# Tuning a minibinder against an S4 domain protein

The target was an RNA-binding S4 domain-containing protein from Actinomycetota, possibly just one domain of the full protein. The site was a short helix and its neighbouring loops, where arginine and lysine side chains surround a patch of small residues.

Target sequence: MRVDVWLWAVRLAKSRSVATAWCRAGHVRVNGSRVKPASSVKVGDTVEFRTDRDRVVDVVALLPRRVGAPEAVKAYVDRSPAPLPREYVAPAGVRDRGTGRPTKRERRALDRLRGRD

Starting minibinder, 73 residues: SLVVEIMAELEDHPGVEAVDSIFTEAFDIADRTDSAAIENRAFFAAFDRIERLFPDLRRNVARWKREYRRRNQ

In silico complex, binder last:
Amino acid sequence: MRVDVWLWAVRLAKSRSVATAWCRAGHVRVNGSRVKPASSVKVGDTVEFRTDRDRVVDVVALLPRRVGAPEAVKAYVDRSPAPLPREYVAPAGVRDRGTGRPTKRERRALDRLRGRD
Amino acid sequence: SLVVEIMAELEDHPGVEAVDSIFTEAFDIADRTDSAAIENRAFFAAFDRIERLFPDLRRNVARWKREYRRRNQ
């Protein structure tokens, strides 16, 4: 089944053309490899795509057409990374009394982002 | 992607489903060819069809055509 049709059918893309555009831009991976809009997906594949954040889903069912939200969510297992904790991402809008120094773990994460980009 | 930006722009427009179908057709044509000329013609035909169906989008379509030309230079 085409990956762009699947992303639309399970309501992970709001529209068919948006799913296609994601694939053409190289923002979709299946089992770690970038794919074309017409590339196939199968039950058991892992689909990664980026919207406002990284999304990772495992394919549970192939749907030939777009379905309602209750049925759509049964077609995949959502393994997307959790959103960053509020204390991790909200320094400007909500000031925390104890934010003077990052922890050892947070420092290592920042170093990876800096060094990898 | 220009199409992603356009669809976000039209999120609340009553014709958004029709516009989506029109762009999906253009992408189907583009996927069947290696010709940039055929692909570009498909998208300009899509823009013209949107303008005919939704006259209130005339100015939007004019801007999208300019953006398309600029990105495909």

All structures and outcomes here came from computation, with nothing measured in the lab.

In the starting model, the binder's first helix rested V3 and M7 against target S17 and V18, and its loop residue E11 formed a salt bridge with target K14. Along the binder's second helix, D20 hydrogen-bonded to the target's S15–S17 segment, T24 touched target R16, and F27 covered target S17, T20, A21 and R24. Binder D31 and, from the third helix, E39 both paired with target R24.

Each step mutated the baseline, meaning the best design up to that point.

## Step 1: D31E

D31E was far superior to the starting design by the score. The aspartate had shared target R24 with binder E39. Glutamate, one carbon longer, formed a salt bridge with target R2 instead, and the binder settled into a new position. Giving each acid its own arginine probably made better use of this positively charged surface. The mutation joined the baseline.

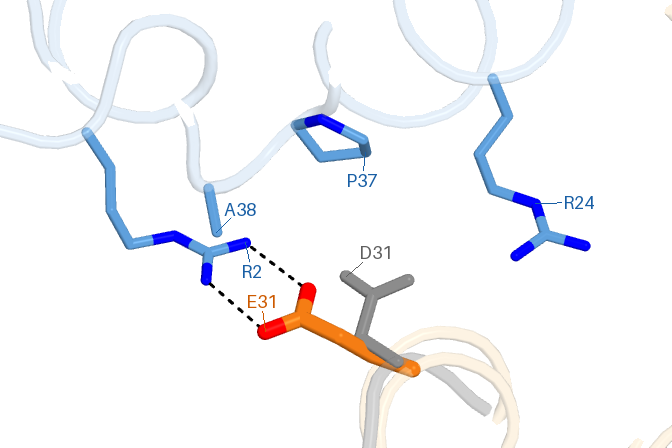
D31E near target R2, R24, P37 and A38, with the old side chain in gray, the new one in orange and target residues in blue. In every panel, a dashed line is a polar contact in that particular model; the text counts only contacts that most of the models share.

## Step 2: F27W

By the score, F27W was far inferior to the baseline. Tryptophan kept all of phenylalanine's partners, target S17, T20, A21 and R24, and added a hydrogen bond to the S17 backbone. The binder moved, however, suggesting that the larger ring fitted only at a cost to the wider interface.

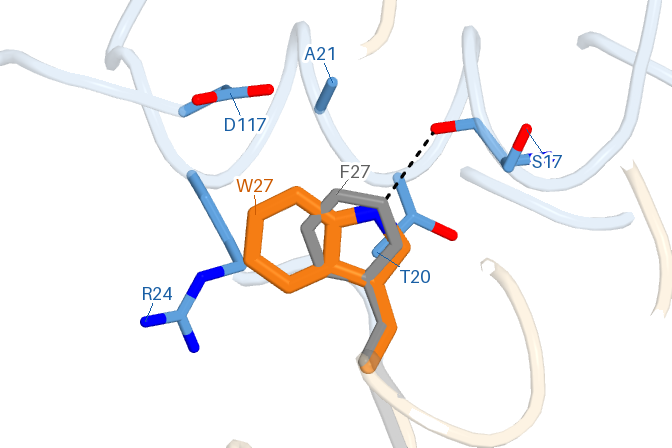
F27W beside target S17, T20, A21 and R24, with the old binder overlaid on the new pose.

## Step 3: F27L

F27L also gave a far inferior score. Leucine still touched target S17, T20 and A21 but no longer reached R24. As the binder moved, its V3 met target A21 and its T24 hydrogen-bonded to the target S17 backbone, while its E31 traded the R2 salt bridge for contact with target P37. Hydrophobicity alone seemed insufficient without the broad, flat ring.

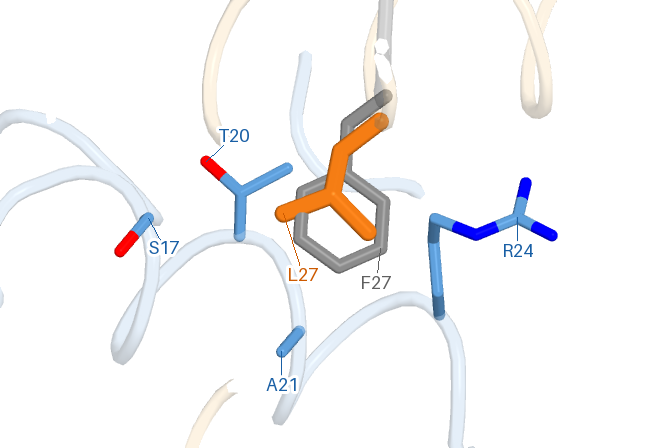
F27L with target S17, T20, A21 and R24, the old binder superposed on the new pose.

## Step 4: F27Q

The score put F27Q far below the baseline. In an altered pose, glutamine hydrogen-bonded to the target S17 backbone and touched S17 and T20, but left A21 and R24 behind. Phenylalanine stayed, apparently matching the size and shape of this patch better than any of the three replacements.

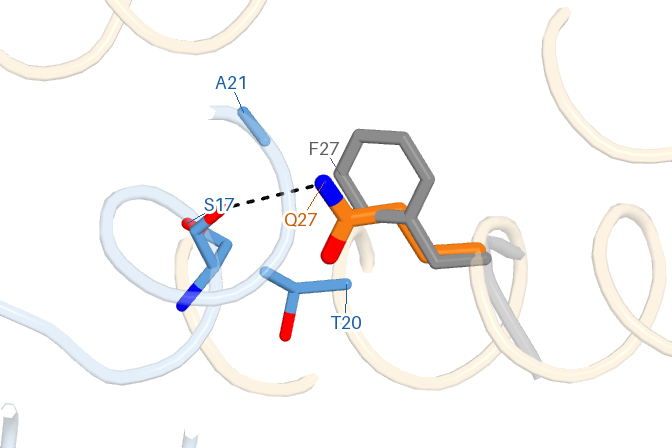
F27Q next to target S17, T20 and A21, with the old binder placed on the new pose.

## Step 5: E11W

E11W was inferior by the score. The glutamate in this binder loop had paired with target K14, whereas tryptophan found no lasting partner. The binder shifted and its T24 gained a hydrogen bond to the target S17 backbone, which apparently did not make up for the lost charge pair.

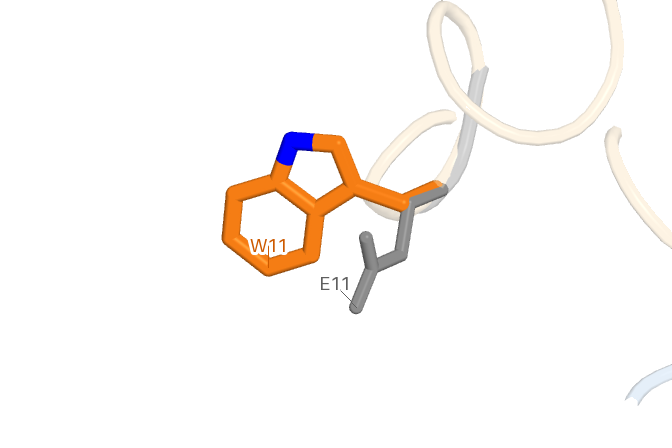
E11W with the old binder overlaid on the new pose and no target residue near enough to draw.

## Step 6: E31Q

With E31Q, the design became far inferior by the score. Glutamine has nearly the shape of glutamate but lacks the charge needed for the salt bridge to target R2. The complex could not be modelled reliably, so its contacts were unknown, but such a close substitution pointed to the importance of the charge.

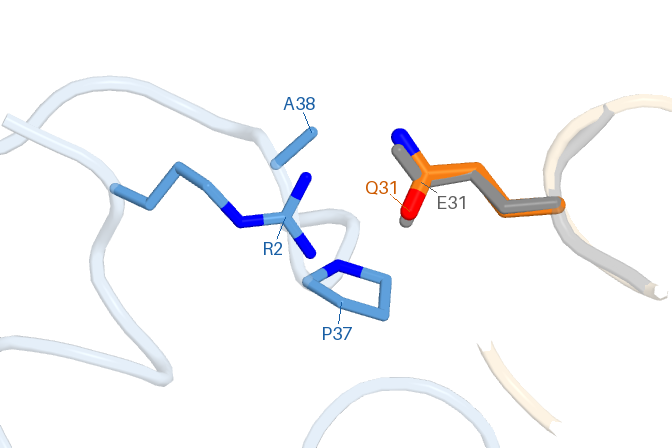
E31Q near target R2, P37 and A38, with the variant superposed on the earlier design's pose.

## Step 7: E39Q

E39Q proved far inferior by the score. On the binder's third helix, the salt bridge to target R24 dwindled to a glancing contact. The binder moved, again picking up the hydrogen bond from its T24 to the target S17 backbone. With E31 occupied by R2, this mutation probably cost R24 its remaining acidic partner.

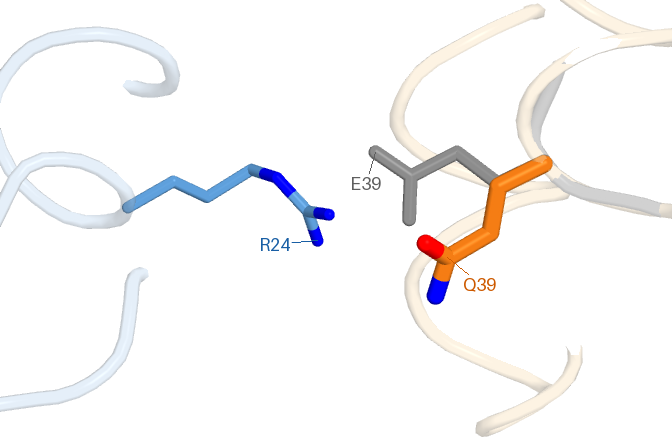
E39Q and target R24, with the old binder laid over the new pose.

## Step 8: T24Y

The score ranked T24Y far inferior to the baseline, where the binder's threonine only grazed target R16 and S17. Tyrosine leaned against R16, and its backbone hydrogen-bonded to S17. These closer contacts did not explain the drop, although the accompanying movement of the binder suggested that a bulky ring was hard to accommodate.

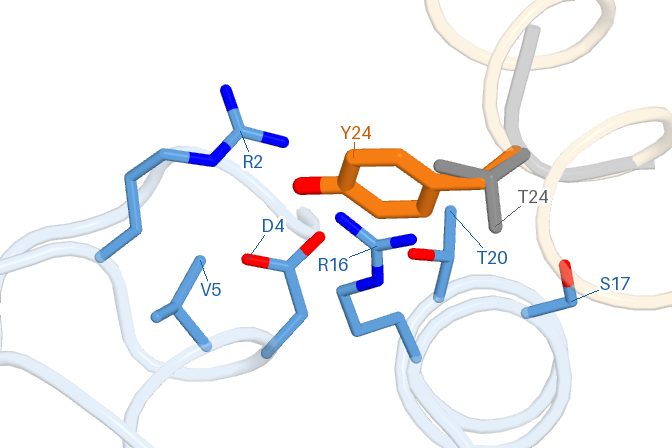
T24Y among target R2, D4, V5, R16, S17 and T20.

## Step 9: E31N

E31N came out far inferior by the score. Shorter than glutamate and neutral, asparagine gave up the salt bridge to target R2. In a changed pose it hydrogen-bonded to target R24 and touched P37, seemingly a poor exchange for a charge pair.

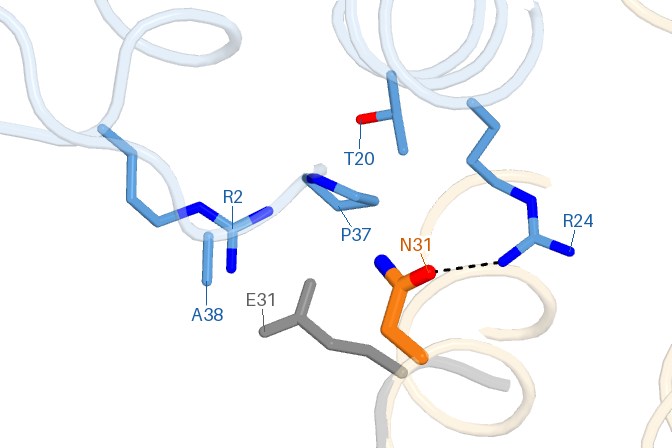
E31N with target R2, T20, R24, P37 and A38.

## Step 10: D28Q

D28Q left the score about level. Neither residue held a consistent contact with the target, which probably explained why this acid on the second helix was dispensable. The binder shifted and its T24 hydrogen-bonded to the target S17 backbone, with no clear benefit. The baseline kept D28.

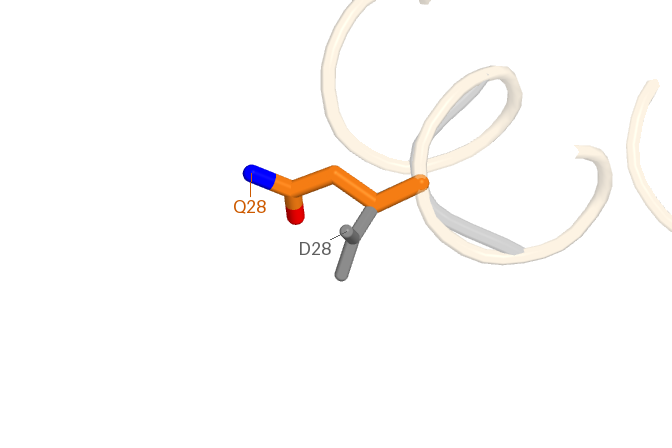
D28Q with the old binder superposed on the new pose and no target residue within drawing range.

## Step 11: E31Y

By the score, E31Y fell far short of the baseline. Tyrosine replaced the carboxylate that had paired with target R2, and no trustworthy binding arrangement emerged. Aromatic rings can stack against arginine, but nothing suggested that this one could stand in for the acid.

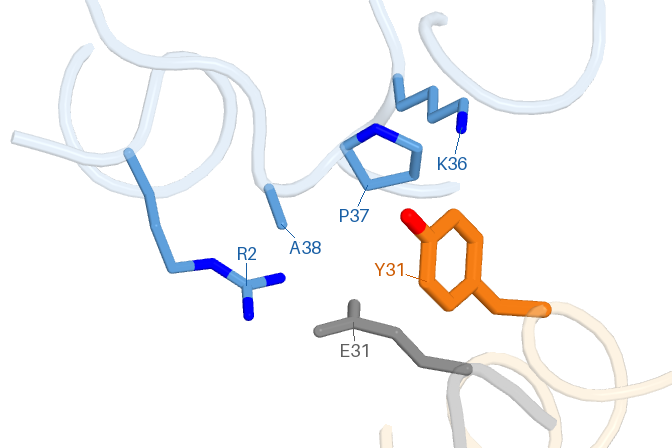
E31Y near target R2, K36, P37 and A38.

## Step 12: E31V

E31V likewise scored as far inferior. Valine is short, branched and nonpolar, with no means of forming glutamate's salt bridge to target R2. The binder's placement was too uncertain to interpret, but the outcome again fitted a need for negative charge.

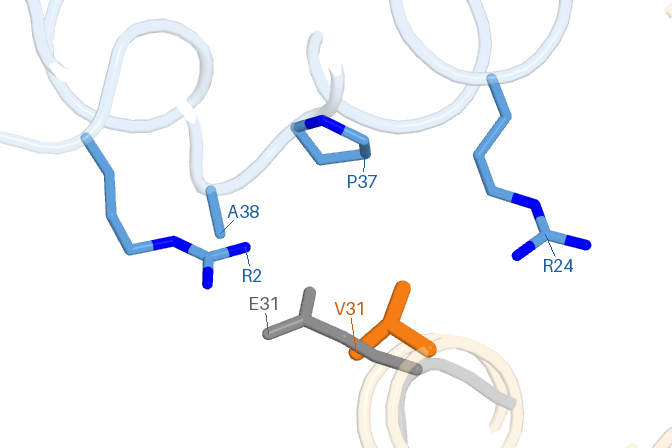
E31V beside target R2, R24, P37 and A38, with the variant overlaid on the earlier design's pose.

## Step 13: M7F

The M7F variant was inferior by the score. Like methionine, phenylalanine rested against target V18, but the binder repositioned. Its V3 gained contact with target A21, while its E11 lost the salt bridge to target K14. Flexible methionine may have covered V18 more easily without disturbing that nearby pair.

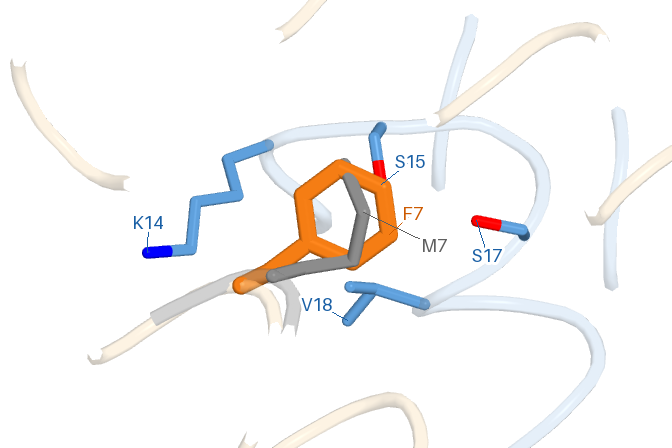
M7F with target K14, S15, S17 and V18.

## Step 14: E31L

E31L yielded a far inferior design by the score. Leucine abandoned target R2 and lay against target R24 and P37. In the new pose, binder D28 took over the salt bridge to R2, yet this did not rescue the design. The location of the acid therefore seemed to matter as well as its charge.

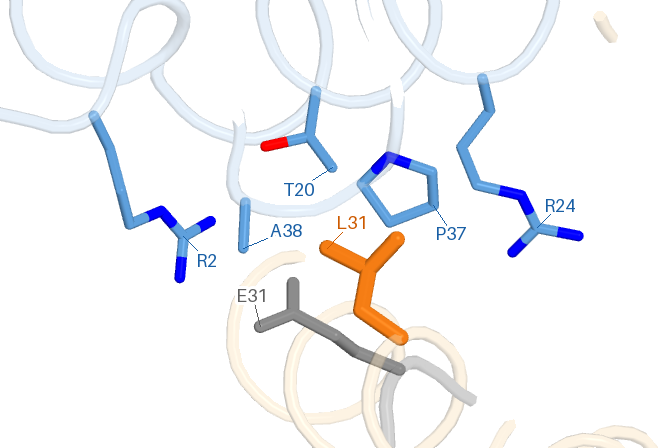
E31L among target R2, T20, R24, P37 and A38.

## Step 15: V16F

V16F was superior by the score. Valine, early in the binder's second helix, had made no persistent contact with the target. With some adjustment of the pose, phenylalanine reached target S15. The ring probably extended the interface at an edge with room to spare, and it was carried into the baseline.

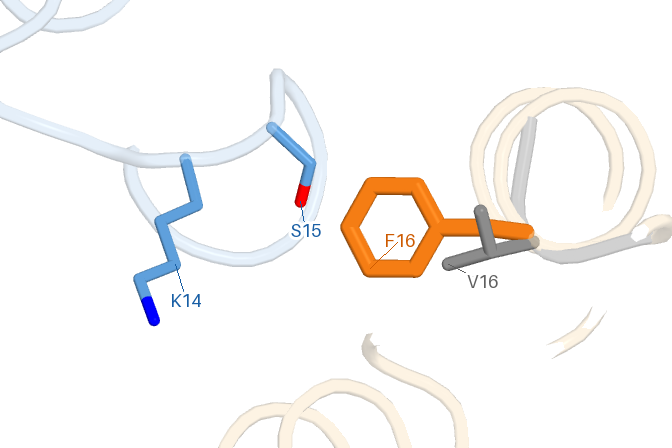
V16F near target K14 and S15, with the old binder overlaid on the new pose.

## Step 16: D20K

Against the updated baseline, D20K was far inferior by the score. The aspartate had nestled against target S15 and R16, hydrogen-bonding to the S15 and S17 side chains and the R16 and S17 backbone. An acid suits the start of a helix, where backbone NH groups are exposed. Lysine cannot accept those bonds and brings positive charge to a basic surface, which probably explained why no dependable complex was predicted.

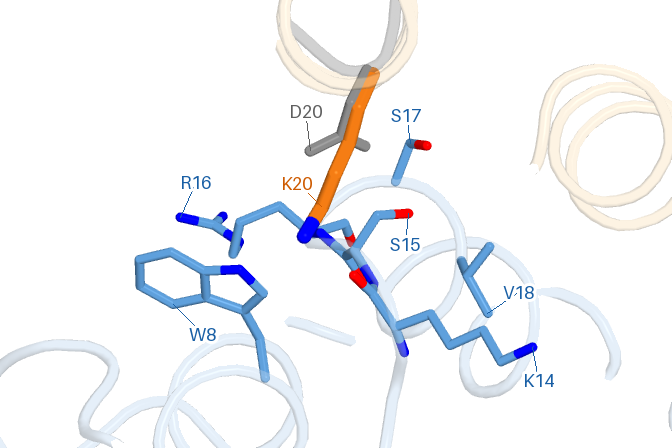
D20K by target W8, K14, S15, R16, S17 and V18, with the variant superposed on the earlier design's pose.

## The final design

The best design carried V16F/D31E. It was far superior to the start by the score, and its interface was predicted with confidence.

Final sequence: SLVVEIMAELEDHPGFEAVDSIFTEAFDIAERTDSAAIENRAFFAAFDRIERLFPDLRRNVARWKREYRRRNQ

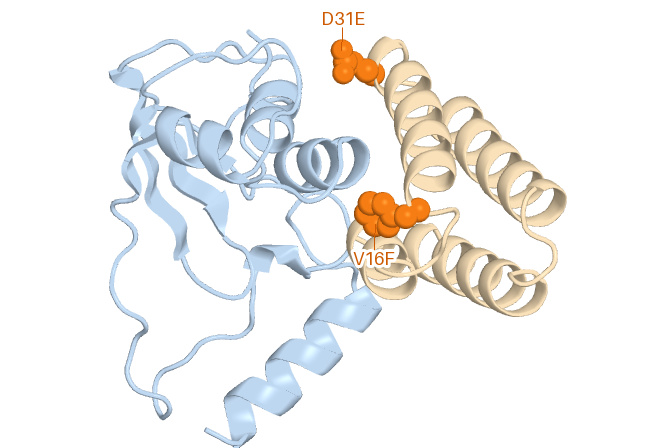
The final complex, with the target in pale blue, the binder in pale orange and the side chains that differ from the start as orange spheres.

## What this target wants from a binder

The predictions favored well-placed acids: binder E31 facing target R2, E39 facing R24, E11 facing K14, and D20 hydrogen-bonding to S15–S17. Position 31 appeared to need both charge and reach, since glutamate far outperformed aspartate and every neutral residue tried.

Among these polar anchors, the models preferred closely fitted hydrophobic groups. Binder F27 spanned the target helix from S17 to R24, and F16 added contact with S15. On the first helix, V3 met target S17, while V4 and the flexible M7 covered V18.

The predictions argued against removing the interface acids, reversing the charge at binder position 20, replacing F27 with a larger, smaller or polar side chain, and putting bulky rings at binder positions 7, 11 or 24. Extra hydrogen bonds were no guarantee of progress, and added bulk helped only at position 16, which had previously been out of steady reach of the target.